The target is phosphohistidine phosphatase from Gammaproteobacteria.

Target sequence: MECVFVRHGEASWEAATDAERSLTPAGEAHARAAARWLSEHWQPNLILVSPYRRAQQTAAEFLGCYSGVSRKNHPSLTPDSSLQKLEQAIDDAGVERLLLIGHNPLFSNSISWFCGDDMREVMAPASLALIELPVVCRDAGRLRWLRHAPDYSQIASCQ

Starting nanobody, numbered sequentially along the chain: QVQLVESGGGVVQPGRSLRLSCAASGFTLSLGPMGWYRQAPGKQRELVASIEDIGDPKNYADSVKGRFTISRDNSKNTMYLQMNSLKPEDTAVYYCATVKIINPRLKWYWGQGTQVTVSS

All structures and effects described here are computed predictions, and none was measured in an experiment.

## Variant 1: Leu106Tyr

Leu106Tyr, in the binder's CDR3, was predicted to weaken binding greatly relative to the starting design. The leucine lay against target Trp13, Ala15, Thr17 and Arg21, with a backbone hydrogen bond to Ala16. The tyrosine variant could not be placed reliably, perhaps because its ring was too large for this stretch of target loop.

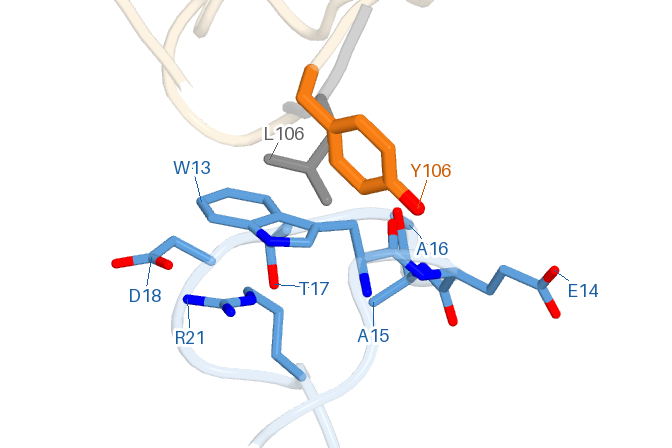
Leu106Tyr laid onto the earlier pose, with the old side chain gray, the new one orange, and target Trp13 through Asp18 and Arg21 blue. The close-ups each come from a single predicted structure, whose polar contacts are dashed; the text goes by what most predictions agree on, which may be fewer bonds.

## Variant 2: Trp108Phe

With Trp108Phe in CDR3, the modelled interface deteriorated. The binder's tryptophan had rested against target Trp13. Phenylalanine kept an aromatic ring but left the binding geometry uncertain, so the contacts could not explain the loss.

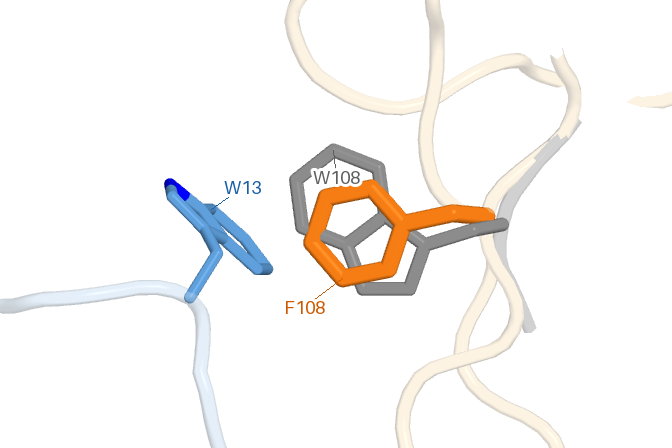
Trp108Phe superimposed on the earlier pose, beside target Trp13.

## Variant 3: Asn59Phe

The CDR2 variant Asn59Phe was predicted to bind more weakly. Asparagine had only grazed target Glu10, and no dependable arrangement emerged with phenylalanine. A bulky, nonpolar ring was plausibly a poor neighbour for that carboxylate.

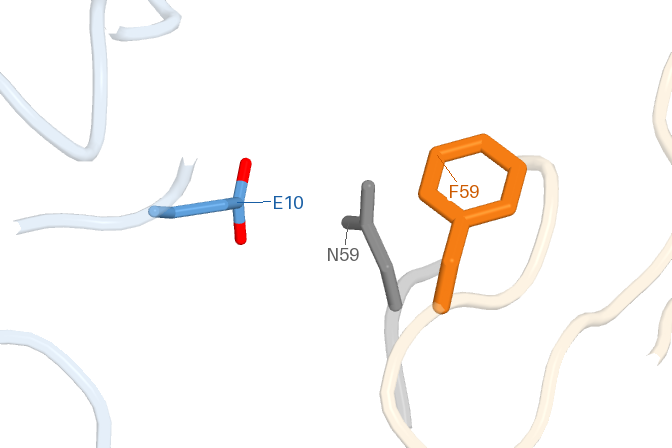
Asn59Phe shown with target Glu10.

## Variant 4: Leu106Arg

Leu106Arg in CDR3 made the modelled interface deteriorate sharply, and the starting design remained the incumbent. Leucine's fit among target Trp13, Ala15, Thr17 and Arg21 gave way to an ill-defined complex. Arginine is long and charged, probably a mismatch for a site suited to a compact hydrocarbon and bordered by another arginine.

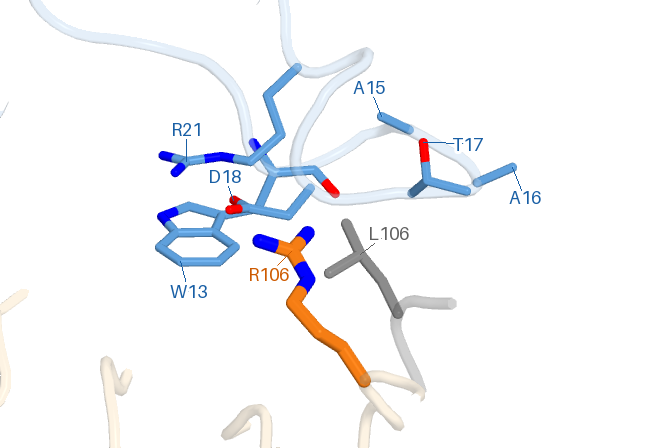
Leu106Arg laid onto the earlier pose, among target Trp13, Ala15 through Asp18 and Arg21.

## Variant 5: Pro104Gly

Pro104Gly in CDR3 was predicted to strengthen binding greatly, and this variant became the incumbent. Glycine kept the backbone hydrogen bond to target Asp18 but gave up proline's packing against Thr17. Elsewhere, binder Pro57 eased away from target Pro125. These losses did not explain the gain. One possibility was that removing proline's ring, which restricts the backbone, let CDR3 meet the target with less strain.

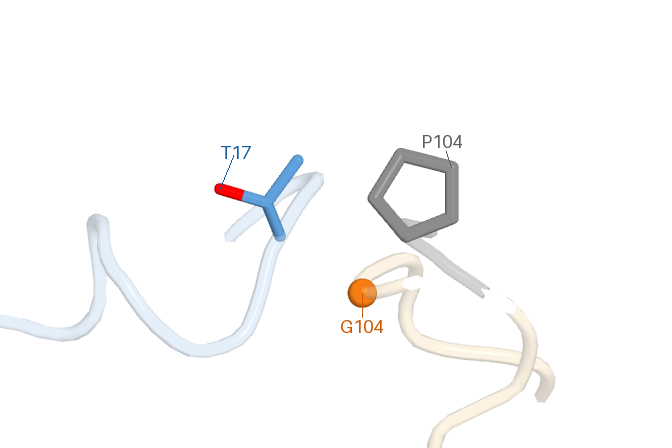
Pro104Gly next to target Thr17.

## Variant 6: Val99Tyr

Val99Tyr, in CDR3, was predicted to bind far more weakly than the new incumbent. Valine had sat against target Trp13, whereas the tyrosine variant had no trustworthy placement. The much larger side chain may have crowded the space that the target's indole ring occupied.

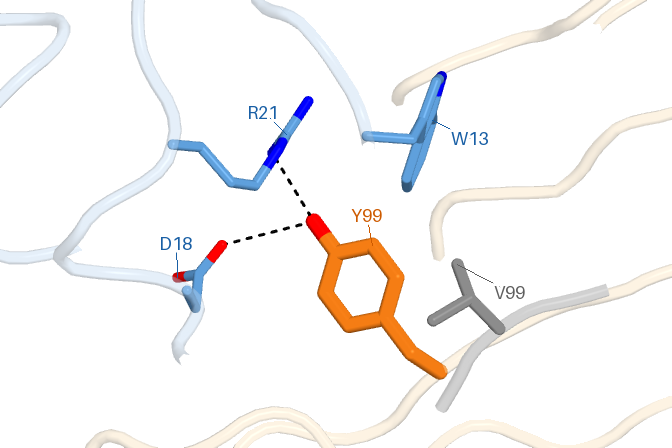
Val99Tyr with target Trp13, Asp18 and Arg21.

## Variant 7: Pro33Gly

The modelled interface deteriorated with Pro33Gly in CDR1. Proline's ring had pressed against target Trp13, and glycine made no lasting contact with the target. This proline appeared to supply useful nonpolar surface, and it may also have steadied its loop.

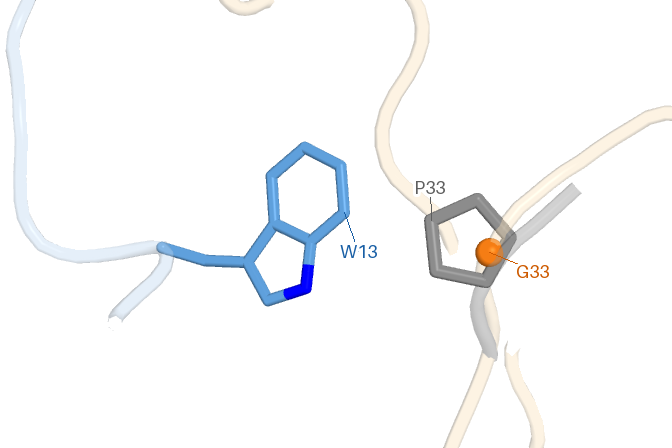
Pro33Gly beside target Trp13.

## Variant 8: Glu52Asp

Glu52Asp in CDR2 was predicted to weaken binding. Glutamate had both hydrogen-bonded to and leaned on target Trp13, while the shorter aspartate merely brushed Pro125. The binder shifted: its Asp53 replaced Asp56 in a salt bridge with target Arg7, and its Ile54 met target Val122 and Ala124. The new contacts apparently did not compensate, suggesting that reach mattered even with the charge conserved.

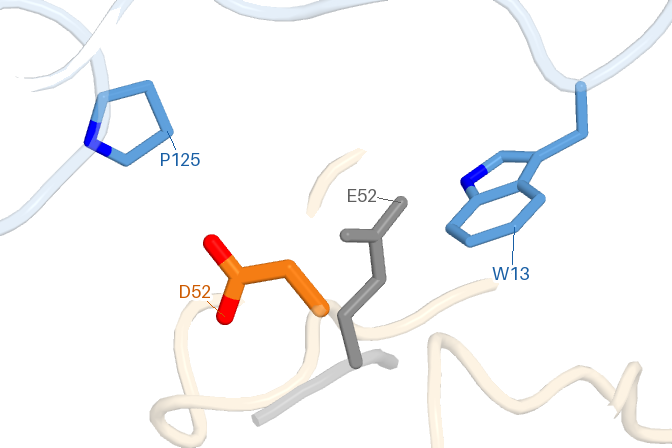
Glu52Asp with target Trp13 and Pro125.

## Variant 9: Gly55Arg

Gly55Arg in CDR2 left predicted binding essentially unchanged and was not kept. Glycine had skimmed target Val122 and Ala124, and arginine packed against Val122. The extra contact may have been offset by the cost of ordering a long, flexible side chain.

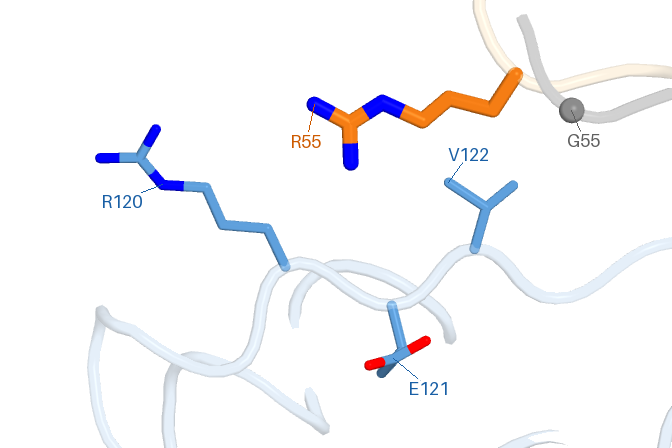
Gly55Arg near target Arg120, Glu121 and Val122.

## Variant 10: Leu106Asp

Much weaker binding was predicted for Leu106Asp in CDR3. In the incumbent, leucine touched target Trp13, Ala15 through Asp18 and Arg21, and retained its backbone bond to Ala16. Aspartate yielded no convincing complex, probably because it put a charge that is costly to bury where nonpolar packing had been.

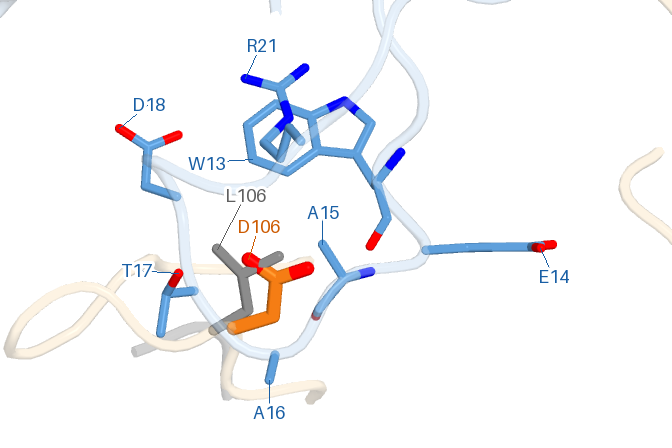
Leu106Asp overlaid on the earlier pose, with target Trp13 through Asp18 and Arg21.

## Variant 11: Pro57Tyr

With Pro57Tyr in CDR2, the modelled interface improved, and the change joined Pro104Gly in the incumbent. Proline had made only glancing contact with target Ala124 and Pro125. Tyrosine packed against Pro125 and hydrogen-bonded to target Glu10, a pairing well suited to a ring tipped with a hydroxyl.

Its neighbours also rearranged. Binder Glu52 lost its hydrogen bond to target Trp13 and took over the Arg7 salt bridge from binder Asp56, while binder Ile54 settled against target Val122. Some of the gain may have come from those adjustments.

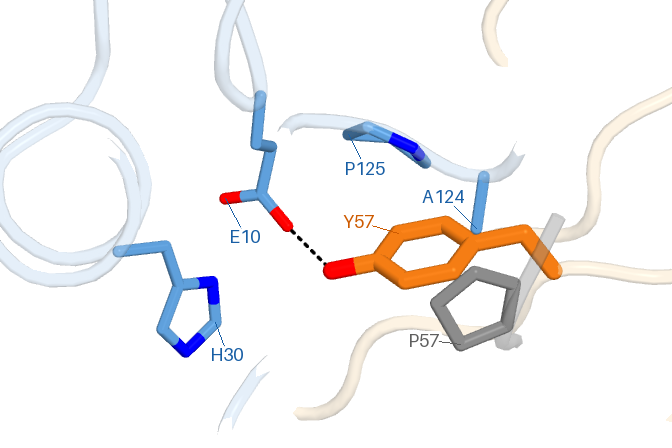
Pro57Tyr with target Glu10, His30, Ala124 and Pro125.

## Variant 12: Asn59Asp

Asn59Asp in CDR2 was predicted to weaken binding severely. Asparagine by then lay against target Glu10, and aspartate put a negative charge beside that carboxylate. Binder Ile54 also lost its packing with target Val122. Because asparagine and aspartate are nearly the same shape, repulsion was the likeliest cause.

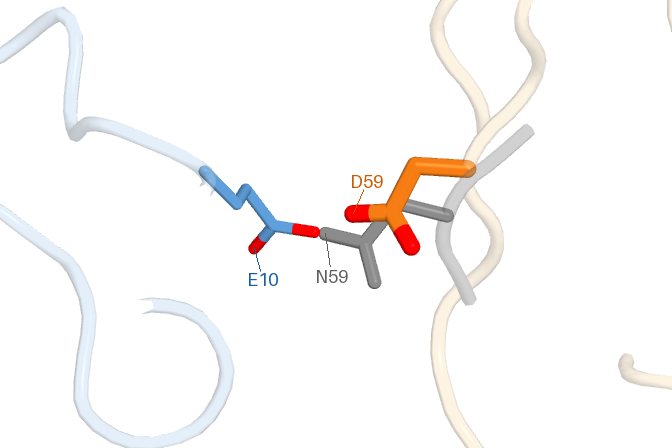
Asn59Asp beside target Glu10.

## Variant 13: Asn59Ser

The Asn59Ser variant was predicted to bind more tightly and became the incumbent, retaining Gly104 and Tyr57. Where asparagine had simply rested against target Glu10, serine formed a hydrogen bond. A small, neutral donor seemed to suit this CDR2 position, consistent with the poorer results for bulky phenylalanine and acidic aspartate.

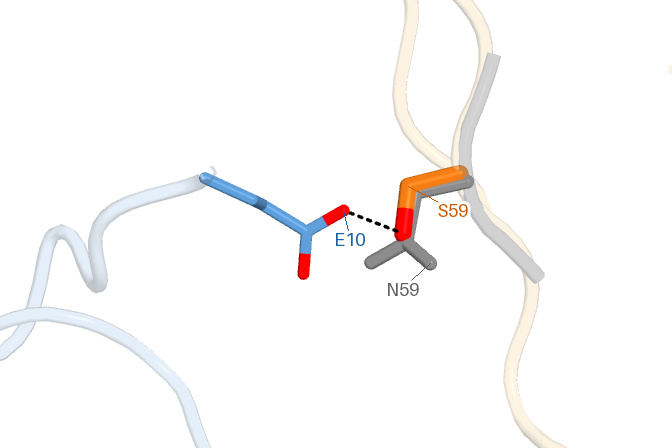
Asn59Ser next to target Glu10.

## Variant 14: Trp108Thr

Predicted binding held about level with Trp108Thr in CDR3, and the incumbent kept its tryptophan. Threonine lost the packing against target Trp13 and found no consistent replacement, suggesting that this contact was dispensable here. Phenylalanine had fared worse in the starting background, a difference the contacts did not explain.

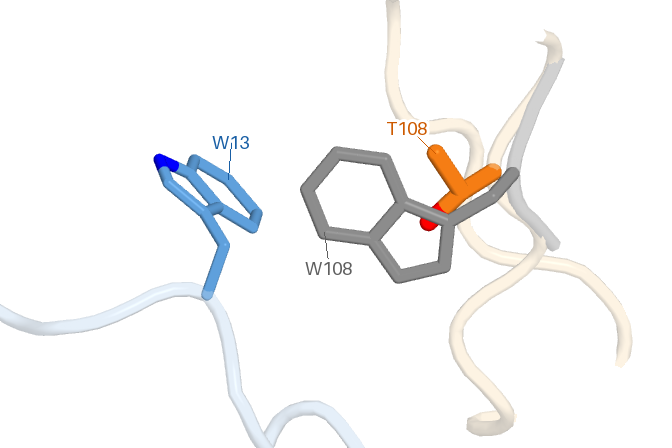
Trp108Thr shown with target Trp13.

## Variant 15: Leu106Tyr

When Leu106Tyr was repeated on the current incumbent, the modelled interface again deteriorated sharply. Leucine had packed against target Trp13, Ala15, Thr17, Asp18 and Arg21, and tyrosine once more left the binder's position unresolved. Gains elsewhere apparently had not made this CDR3 site tolerant of a larger residue.

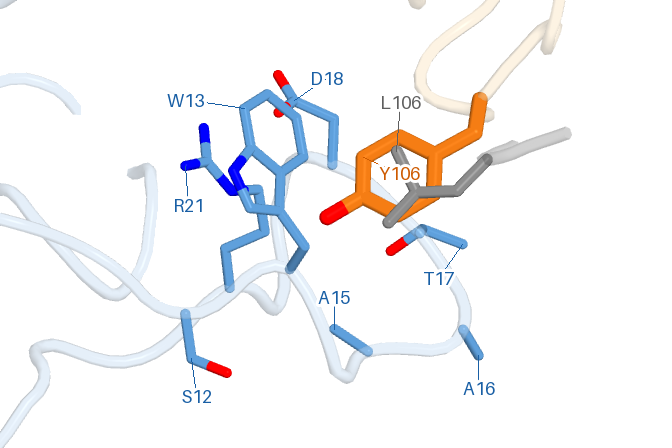
Leu106Tyr among target Ser12, Trp13, Ala15 through Asp18 and Arg21.

## Variant 16: Arg105Ser

Arg105Ser in CDR3 made little difference to predicted binding and was not carried forward. Both residues lay at the very edge of contact with target Ala16 and Thr17. Despite its place next to binder Leu106, this side chain seemed to contribute little through either length or charge.

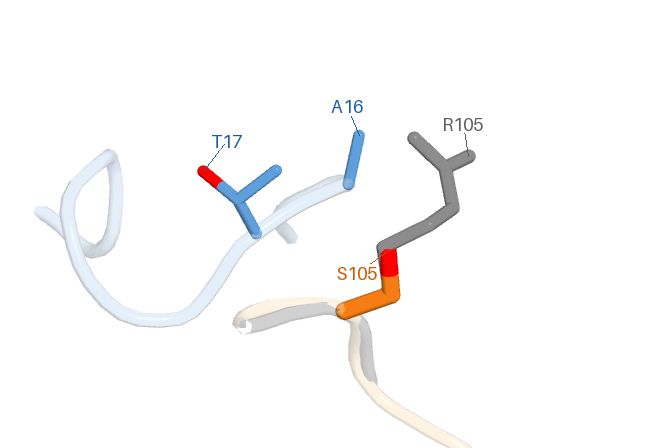
Arg105Ser near target Ala16 and Thr17.

## Variant 17: Gly104His

The modelled interface was about as good with Gly104His in CDR3, and glycine stayed. Histidine preserved the backbone hydrogen bond to target Asp18. Tolerance of so much larger a residue suggested that the earlier gain came from removing proline, more than from glycine's small size or unusual flexibility.

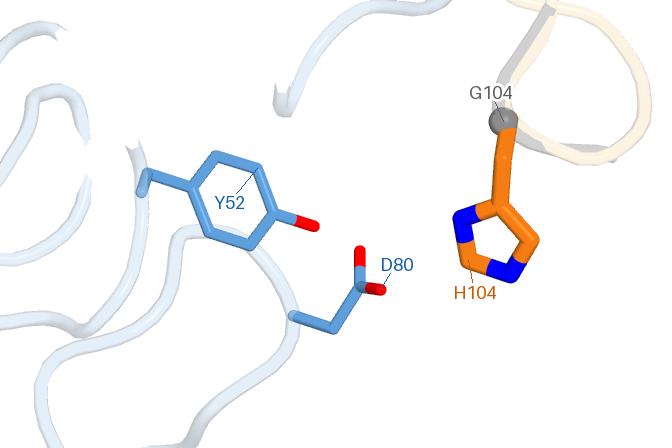
Gly104His with target Tyr52 and Asp80.

## Variant 18: Tyr57Lys

Tyr57Lys in CDR2 was predicted to bind far more weakly than the incumbent. Lysine still lay against target Pro125, but the hydrogen bonds to target Glu10 disappeared from both this position and binder Ser59. An opposite charge did not suffice to engage the glutamate. Tyrosine's rigid ring may have positioned its own hydroxyl and helped align the nearby serine.

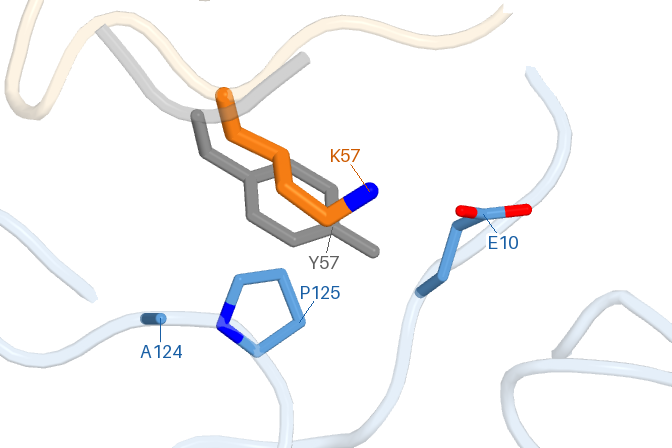
Tyr57Lys with target Glu10, Ala124 and Pro125.

## The resulting design

The best design of the series combined Pro57Tyr, Asn59Ser and Pro104Gly. It was predicted to bind far more tightly than the starting nanobody, and its interface was modelled with confidence.

Final sequence: QVQLVESGGGVVQPGRSLRLSCAASGFTLSLGPMGWYRQAPGKQRELVASIEDIGDYKSYADSVKGRFTISRDNSKNTMYLQMNSLKPEDTAVYYCATVKIINGRLKWYWGQGTQVTVSS

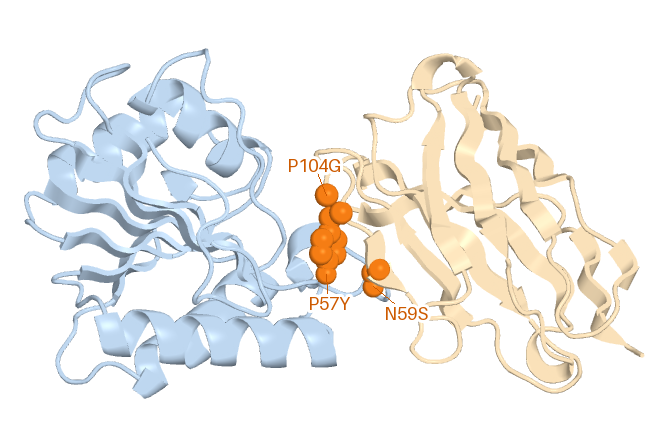
The whole final complex, with the target pale blue, the binder pale orange and the side chains that differ from the start as orange spheres.

## What the predictions favored

In CDR3, the predictions favored a close fit to the target segment from Trp13 to Arg21, with backbone hydrogen bonds from binder positions 104 and 106 to target Asp18 and Ala16, respectively. Position 106 preferred compact, nonpolar leucine, and tyrosine, arginine and aspartate were all heavily penalized. Position 104 did best without proline, with glycine and histidine performing alike. Binder Pro33 and Val99 supplied nonpolar packing around target Trp13, and the results argued against glycine at the former or a large ring at the latter.

In CDR2, the predictions favored neutral hydrogen-bond donors facing target Glu10: tyrosine at 57, which also covered target Pro125, and serine at 59. Lysine at 57 and aspartate or phenylalanine at 59 were the residues to avoid. Binder Glu52, ultimately paired with target Arg7, outperformed the shorter aspartate in an earlier background.

Binder Ile54 packed against target Pro105 and Val122, and binder Ile101 against target Asp18, but neither was varied, so their preferences remained unknown. Positions 55 and 105 each tolerated the change tried, and 108 tolerated threonine but not phenylalanine. The predictions thus allowed some latitude at those sites while favoring a binder that kept Leu106, the Pro33 and Val99 packing, and the hydroxyl groups facing target Glu10.